Side-chain substitutions in a minibinder against a DUF6306 domain-containing protein

The target was a DUF6306 domain-containing protein from Pseudomonadota, possibly a single domain of it: MNDTKHELVATLNELLEAERAGARVTLETARQAHHPAIVELMQYIQHDEARWCAMLLRQIRELGGTASPRMGAFYEKAMAIDDIAERITFLNRGQGWVVRKLRELIPKVEDASLSADLHHMLSSHVANISLANATDARALSDTAP

The starting design was a 63-residue helical minibinder: MTLIELLEQVRAAEDPRKALLENQKKVADKDFDVVAELQDALSKLTTREDRVKATEEMIKKVQ

Predicted complex (target, then binder):
């Protein structure tokens, strides 16, 4: 495996660890939340992050790499936040990190299939950040459903 | 709950996507990637019959 392919697999694994953690955080947060709009937001993001986990697993295998088994430190940090609105803000910062990582990675990718998948992942994360901001979990948590 | 037990529940469910979402926390963390792959596969299908078939294929794969 050449150095460029090794670096690509390493970056994809960083992304995989983040998405795996986010999918778990959103799954557990959806079960804890009371307001239906917050539950729906968490379920939507959970599904989306599971989709990107599946894509990253496939692409890492296509490169001959080994998928990281790690959940990622983000999971423990996010779940240590008891306040649901604060946890969602923290999650949204994590989604921002993924967007920045993808913007740095995409120009370096030569494979058309991987490039297309990463562009879809990027677009989805940008949309999810906007959706989370618009939902305003803090305001919903302060009012009856 | 084992991964196989979860997949059998999903196969038998009236709504496989809902069953997977509601029960996936019951399996060990090591099985999460299989769950994510199935969740993605089911999301791309439109009929219960196709989702059952995809779940059966996953059962064969992990056995």
């Amino acid at each position: 495996m050449n150095d460029t392919k090794h670096e690509l697999v390493a970056t994809l694994n960083e992304l995989l660890e983040a998405e795996r953690a986010g999918a778990r955080v959103t799954l557990e947060t959806a079960r804890q939340a009371h307001h239906p709009a917050i539950v729906e937001l968490m379920q939507y993001i959970q599904h989306d992050e599971a989709r990107w986990c599946a894509m990253l697993l496939r692409q890492i295998r296509e490169l001959g790499g080994t998928a990281s088994p790690r959940m990622g430190a983000f999971y423990e940090k996010a779940m240590a936040i008891d306040d649901i609105a604060e946890r969602i803000t923290f999650l949204n910062r994590g989604q921002g990190w993924v967007v920045r990582k993808l913007r740095e990675l995409i120009p370096k990718v030569e494979d058309a299939s991987l490039s297309a998948d990463l562009h879809h992942m990027l677009s989805s994360h940008v949309a999810n950040i906007s959706l989370a901001n618009a939902t305003d979990a803090r305001a919903l948590s302060d009012t009856a459903p | 709950m084992t991964l196989i037990e979860l997949l059998e529940q999903v196969r038998a469910a009236e709504d496989p996507r809902k069953a997977l979402l509601e029960n996936q926390k019951k399996v060990a963390d090591k099985d999460f990637d299989v769950v994510a792959e199935l969740q993605d596969a089911l999301s791309k299908l439109t009929t219960r019959e196709d989702r059952v078939k995809a779940t059966e294929e996953m059962i064969k794969k992990v056995q």

The site lay mostly on target helices. Its hydrophobic surface included target A23, L27, A50, C53, A54 and L57, plus M71 in a loop. Alongside these were the target's polar Q46 and H47, the acidic E28, and the arginines R20, R24, R31, R51 and R61.

The starting binder met this surface mainly with helix 3. Its D29 and D33 formed salt bridges with target R24 and R20, respectively, and its Q39 hydrogen-bonded to target Q46. Binder F32, A36, E37 and D40 added packing, while Q24 reached over from helix 2 to target L27. Below, target residues are always labelled as such, and all others belong to the binder. Every structure and binding outcome here came from computation, not from experiment.

1. The first design combined F32M, A36F and Q39Y in helix 3, and it scored below the start. F32 had rested against target R20, A23 and C53, whereas methionine lay against target R24 and M71. The new ring at 36 kept alanine's contact with target A50 and extended to target R20, A23 and R24. Y39 exchanged the hydrogen bond to target Q46 for packing against target L27, Q46 and H47. The whole binder shifted, gaining contacts with target E28, P69 and M71 while E37 left target L57 and D40 left target R51 and A54. The new position may have suited helix 3 less well, but no single substitution could be blamed, and none was kept.

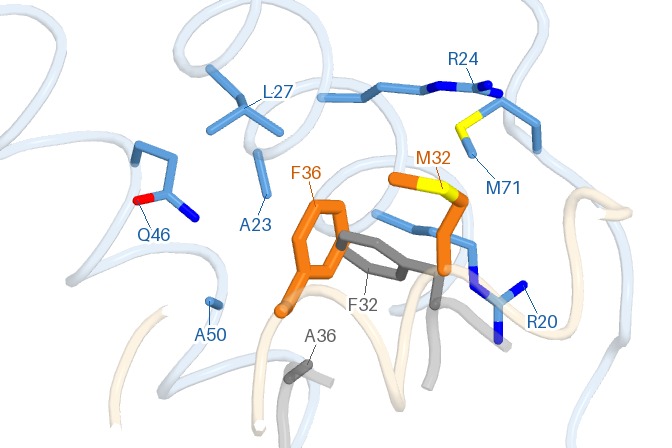
A36F and F32M are shown near target R20, A23, R24, A50 and M71, with old side chains in gray, new ones in orange and target residues in blue. Throughout, dashed lines are the polar contacts of just the one model drawn; the discussion ignores those that don't recur across predictions.

2. Q24F, in helix 2 of the starting design, was predicted to be harmful. Glutamine and phenylalanine both leaned on target L27, so the contacts did not explain the drop. A ring beside a leucine looks reasonable chemically, but this spot may accommodate a slender, flexible side chain more easily than a rigid one. Q24 stayed.

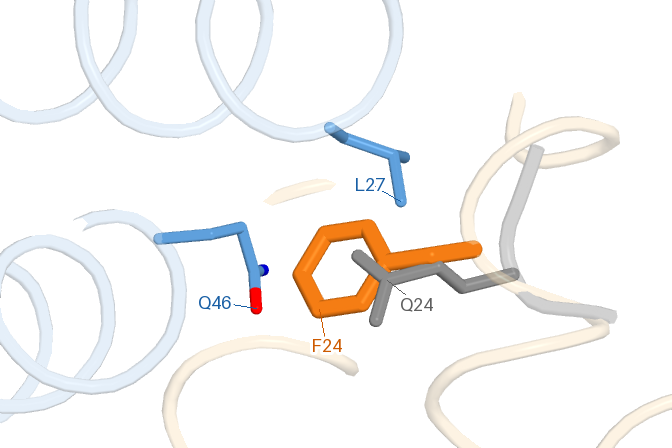
Q24F is shown beside target L27 and Q46.

3. With F32S, D33F and Q39F together, the design came out far behind the start in the prediction. It could not be placed reliably on the target, leaving no new contacts to read. The substitutions removed the ring that had covered target R20, A23 and C53, the carboxylate paired with target R20, and the amide bonded to target Q46. Any of these losses could have mattered, and the start remained the best design so far.

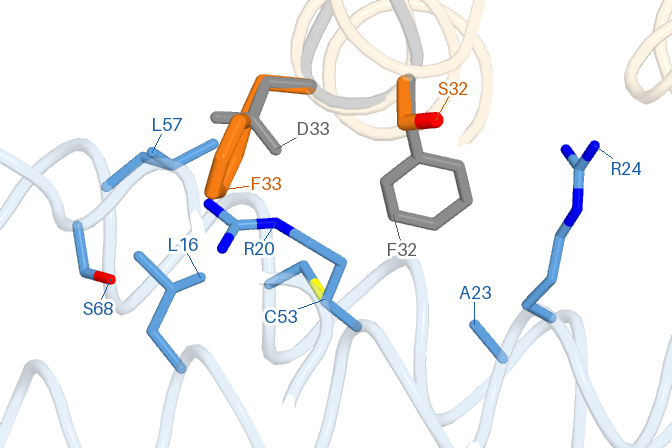
F32S and D33F are laid onto the earlier design's pose, near target R20, A23, R24, C53 and L57.

4. A36Y on its own scored above the start. Alanine, in the middle of helix 3's binding face, had reached only target A50, while tyrosine spanned target A23, A50 and C53. Those small side chains probably left a hollow that a methyl group could not fill. Neighbouring F32 gave up its contacts with target R20 and A23, apparently an affordable price. This became the best design so far.

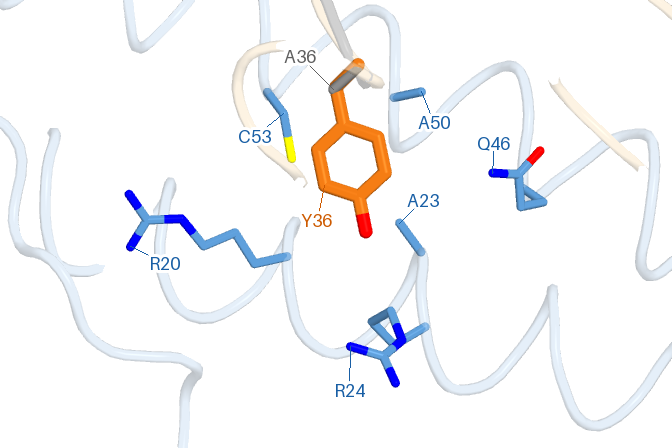
A36Y is shown among target R20, A23, R24, Q46, A50 and C53.

5. Adding L21V in helix 2 and Q39L and D40Y in helix 3 was predicted to be very harmful compared with the Y36 design. Beforehand, L21 had only grazed target L27, Q43 and Q46. Q39 had hydrogen-bonded to target Q46 and H47 and packed against target H47 and A50, and D40 had lain against target R51 and A54. The variant had no dependable binding position. Crowding by tyrosine and the loss of polar contacts were both plausible causes, but this design could not separate them. All three substitutions were dropped.

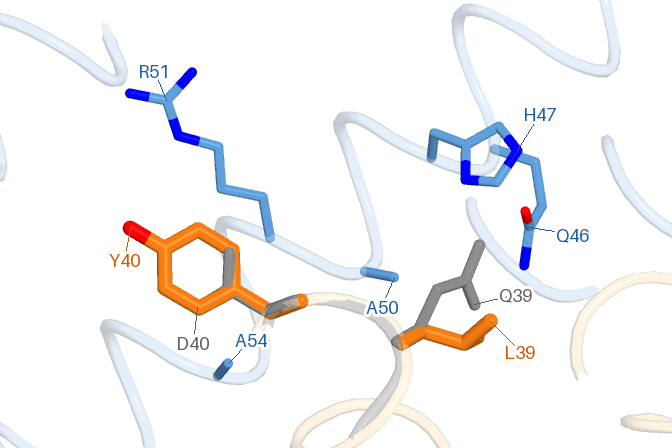
D40Y and Q39L are superimposed on the earlier design's pose, beside target Q46, H47, A50, R51 and A54.

6. The single substitution D33A scored far below the best design so far. The helix 3 aspartate had formed a salt bridge with target R20 and rested against target L57, and with alanine the binder's placement became uncertain. Because nothing else changed, the result pointed directly at this side chain. Its pairing with the arginine likely helped hold the helix in register, although lost packing could also have contributed. D33 was retained.

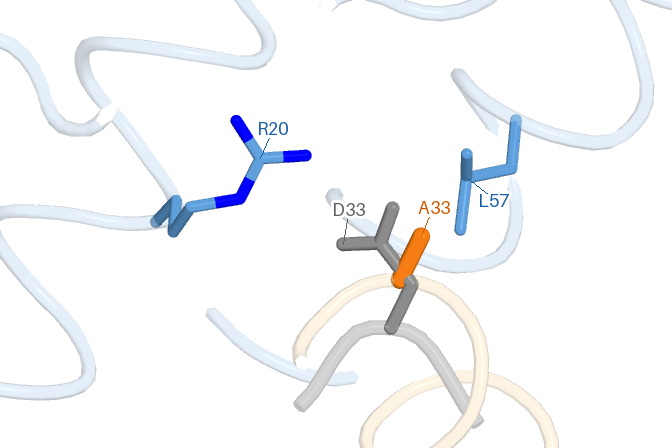
D33A is shown with target R20 and L57.

7. Y36F came out about level with the best design so far in the prediction. Phenylalanine kept tyrosine's contacts with target A23, A50 and C53 and also touched target R20 and R24. The hydroxyl therefore seemed dispensable, suggesting that the value of tyrosine lay in its nonpolar bulk. With no clear gain, Y36 was carried forward.

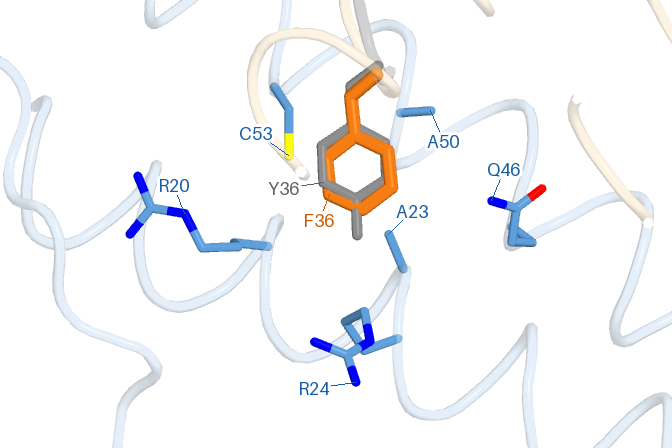
Y36F is shown against target R20, A23, R24, A50 and C53.

8. A design carrying D33Y, Y36W and D40F fell far behind the Y36 design in the prediction. No trustworthy complex emerged for these three large aromatics along helix 3. D33Y removed the charge that paired with target R20, which might have been enough, given the D33A result. Tryptophan could also have overfilled the space by target A23, A50 and C53, or phenylalanine could have crowded target R51 and A54, but neither was tested alone. Nothing was carried forward.

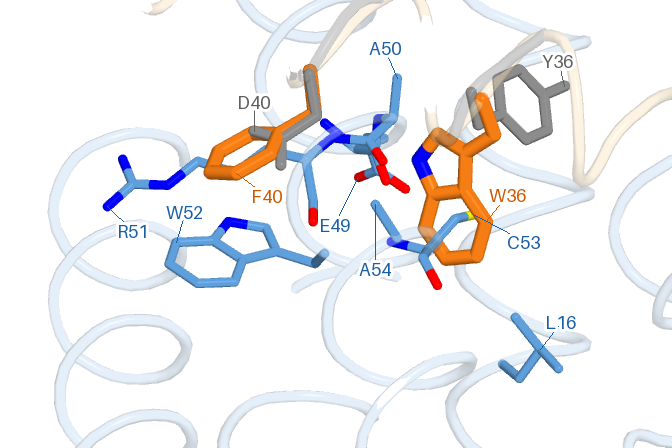
Y36W and D40F are placed on the earlier design's pose, near target A50, R51, C53 and A54.

9. A12K, E22K and Y36L together were predicted to be helpful. Position 12 in helix 1 had no consistent contact with the target before or after, and position 22 in helix 2 only brushed target R31 as either glutamate or lysine. Leucine at 36 covered target A23, A50 and C53, just as tyrosine had. The contacts thus offered no clear explanation. Leucine may have fitted more comfortably, or the lysines may have acted indirectly, but the credit belonged to the set. All three entered the best design so far.

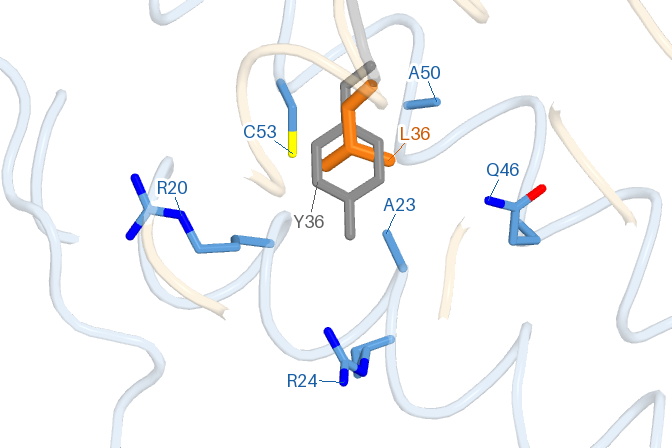
Y36L is shown with target residues including A23, Q46, A50 and C53.

10. K25H, in helix 2, came out ahead of that design in the prediction. Lysine had packed against target R31, putting two positive charges close together. Histidine, which is mostly uncharged at neutral pH, kept that packing, hydrogen-bonded to the arginine and reached target L27. Nearby, the backbone of loop residue V27 gained a hydrogen bond to target R24, D29 met target M71, and F32 met target L27. In exchange, Q24 lost a hydrogen bond to target Q46 and E37 lost contact with target A54. Relief of charge repulsion, together with broader packing, was a likely reason for the gain. The H25 variant became the best design so far.

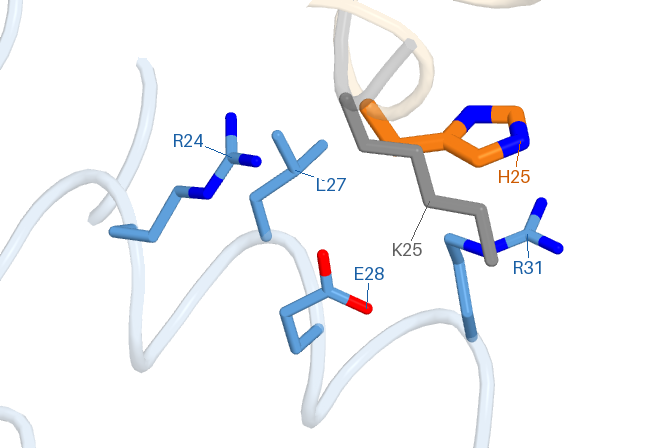
K25H is shown near target R24, L27, E28 and R31.

11. H25F was predicted to be harmless, though no improvement. Phenylalanine still lay against target L27 and R31 but could not make histidine's hydrogen bond. Meanwhile, Q24 regained its bond to target Q46 and E37 its contact with target A54. An uncharged ring appeared to be sufficient here without a hydrogen bond to the arginine. H25 stayed.

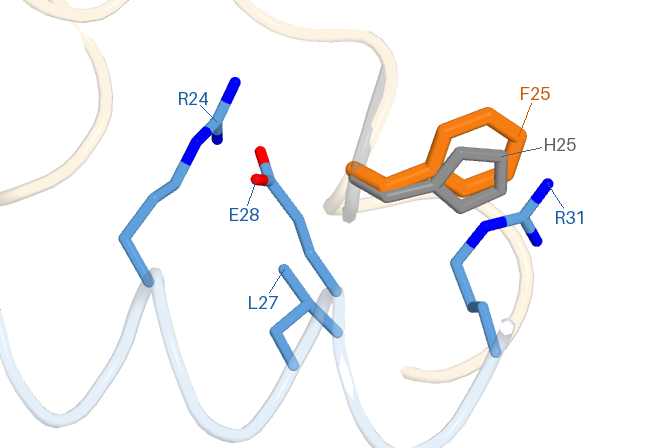
H25F is shown alongside target R24, L27, E28 and R31.

12. D40A scored about the same as the best design so far. The helix 3 aspartate had packed against target R51 and A54, whereas alanine only skimmed those residues and target A50. The Q24 bond to target Q46 and the E37 contact with target A54 again returned. Unlike D33, this aspartate had formed no salt bridge with its neighbouring arginine, which may be why it was easier to spare. The substitution was not adopted.

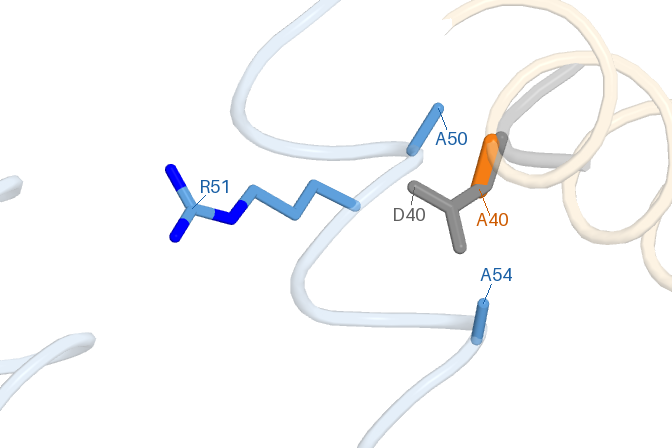
D40A is shown facing target A50, R51 and A54.

13. L36A, which restored the starting residue, scored below the best design so far. Alanine held on to target A50 but no longer reached target A23 or C53. Elsewhere, L21 lost target H47, F32 lost target L27, and the V27 backbone lost its bond to target R24. Renewed contacts from Q24 to target Q46 and from E37 to target A54 evidently did not compensate. Like A36Y, this argued for filling the hollow with more than a methyl group, so L36 was kept.

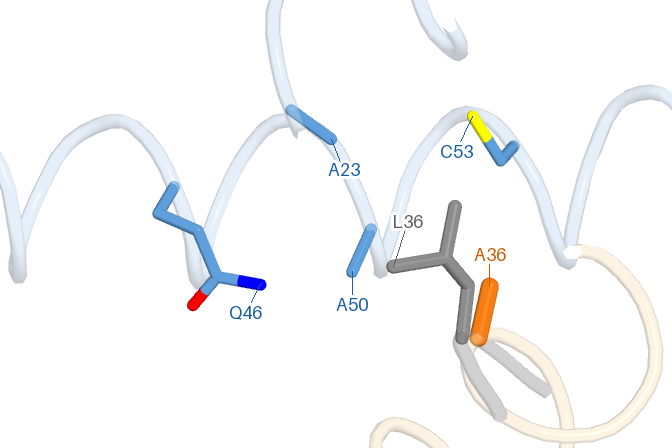
L36A is shown among target A23, Q46, A50 and C53.

14. The conservative helix 2 substitution R17K made little difference to the prediction. Arginine had made only glancing contact with target H47, and lysine had no persistent partner on the target. L21 also slipped off target H47 without evident cost, suggesting that this edge of the interface contributed little. R17 remained.

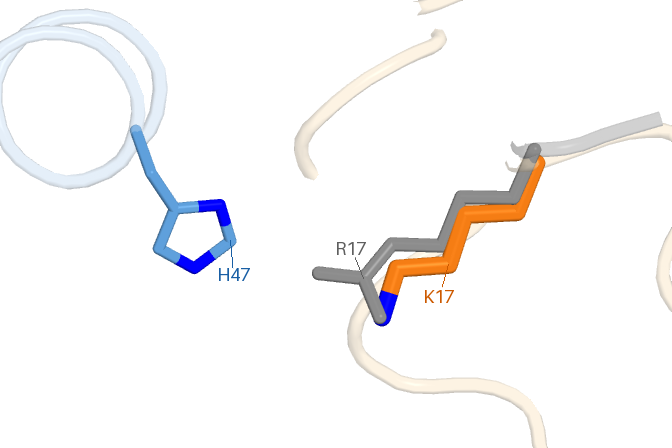
R17K is shown with target H47.

15. Q24M scored on a par with the best design so far. Methionine leaned on target L27 as glutamine had. E37 picked up packing with target A54 and Q39 with target H47, while the V27 bond to target R24 and the D29 contact with target M71 disappeared. Set beside Q24F, which was made in a different background, this suggested that shape and flexibility mattered more here than polarity. Q24 was left in place.

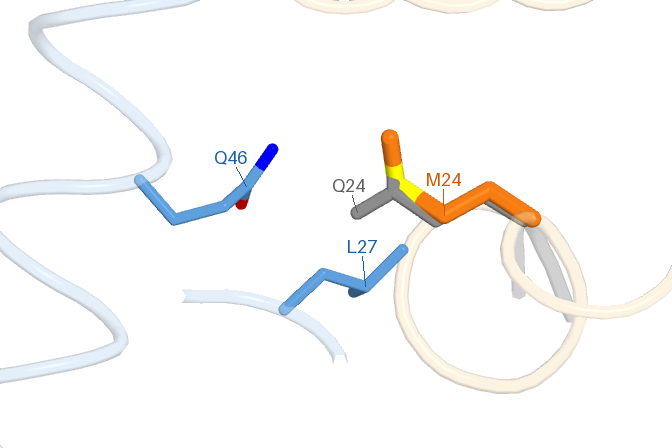
Q24M is shown next to target L27 and Q46.

16. L21Q was predicted to be roughly neutral. The helix 2 leucine had rested on target H47, while glutamine only lightly touched target Q43. Q24 recovered its bond to target Q46, and E37 its contact with target A54. As with R17K, the packing between L21 and target H47 looked expendable. The best design so far did not change.

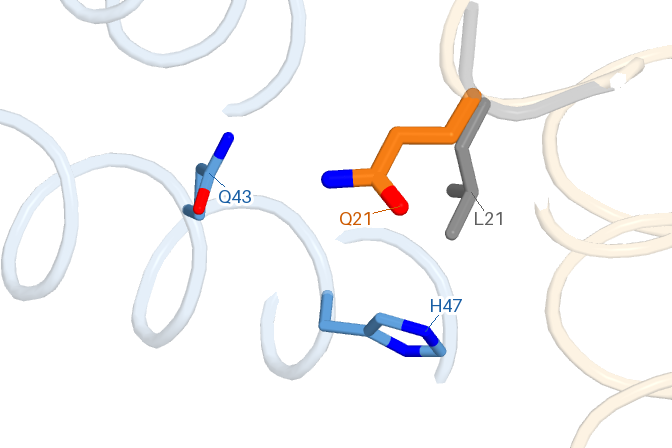
L21Q is shown near target Q43 and H47.

17. With H25Y, the design came out neither ahead nor behind in the prediction. Tyrosine packed against target L27 and R31 without histidine's hydrogen bond, and target H47 lost both its contact with L21 and its hydrogen bond from Q39. Histidine, phenylalanine and tyrosine thus behaved alike, consistent with a preference for a neutral ring beside this arginine. H25 was retained.

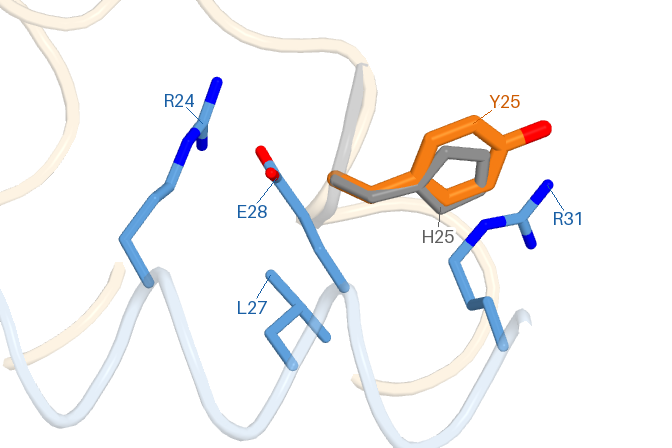
H25Y is shown with target R24, L27, E28 and R31.

18. Q39I, in helix 3, was predicted to be harmless but brought no gain. Isoleucine kept the contact with target A50 and gave up the hydrogen bonds to target Q46 and H47. Q24 bonded to target Q46 and E37 touched target A54, while H25, V27 and D29 lost their contacts with target L27, R24 and M71, respectively. The glutamine's hydrogen bonds may have offered little net benefit, as is common where water can substitute for them. Q39 stayed.

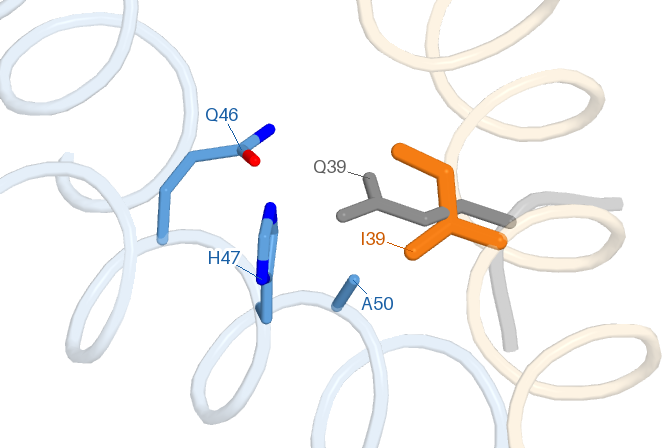
Q39I is shown beside target Q46, H47 and A50.

The best design overall was design 10, which differed from the start by A12K, E22K, K25H and A36L. It scored far above the start, and its interface was predicted with confidence.

Its sequence was: MTLIELLEQVRKAEDPRKALLKNQHKVADKDFDVVLELQDALSKLTTREDRVKATEEMIKKVQ

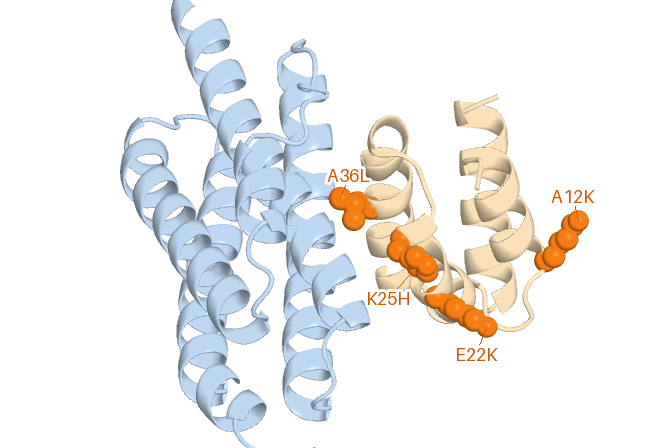
The whole final complex is shown with the target in pale blue, the binder in pale orange and the side chains that differ from the start as orange spheres.

For this target, the predictions favored a helix that combined charge pairing with hydrophobic packing. The clearest requirement was aspartate at 33, opposite target R20 and L57. Position 36 did better with a substantial, largely nonpolar side chain over target A23, A50 and C53: leucine and tyrosine each beat alanine, and phenylalanine matched tyrosine. On helix 2, position 25 favored a neutral ring against target L27 and R31. In the final model, D29 also paired with target R24, E37 paired with target R61, and F32 covered target A23, R24 and L27, although none of these was tested alone.

The predictions were more permissive at 17, 21, 39 and 40, where each tolerated the single substitution tried, and at 24, which accepted glutamine or methionine. They argued against removing D33, leaving alanine at 36, placing lysine at 25 beside target R31, or putting phenylalanine at 24. They also disfavored every design that changed several helix 3 contact residues at once, each of which introduced at least one new aromatic side chain.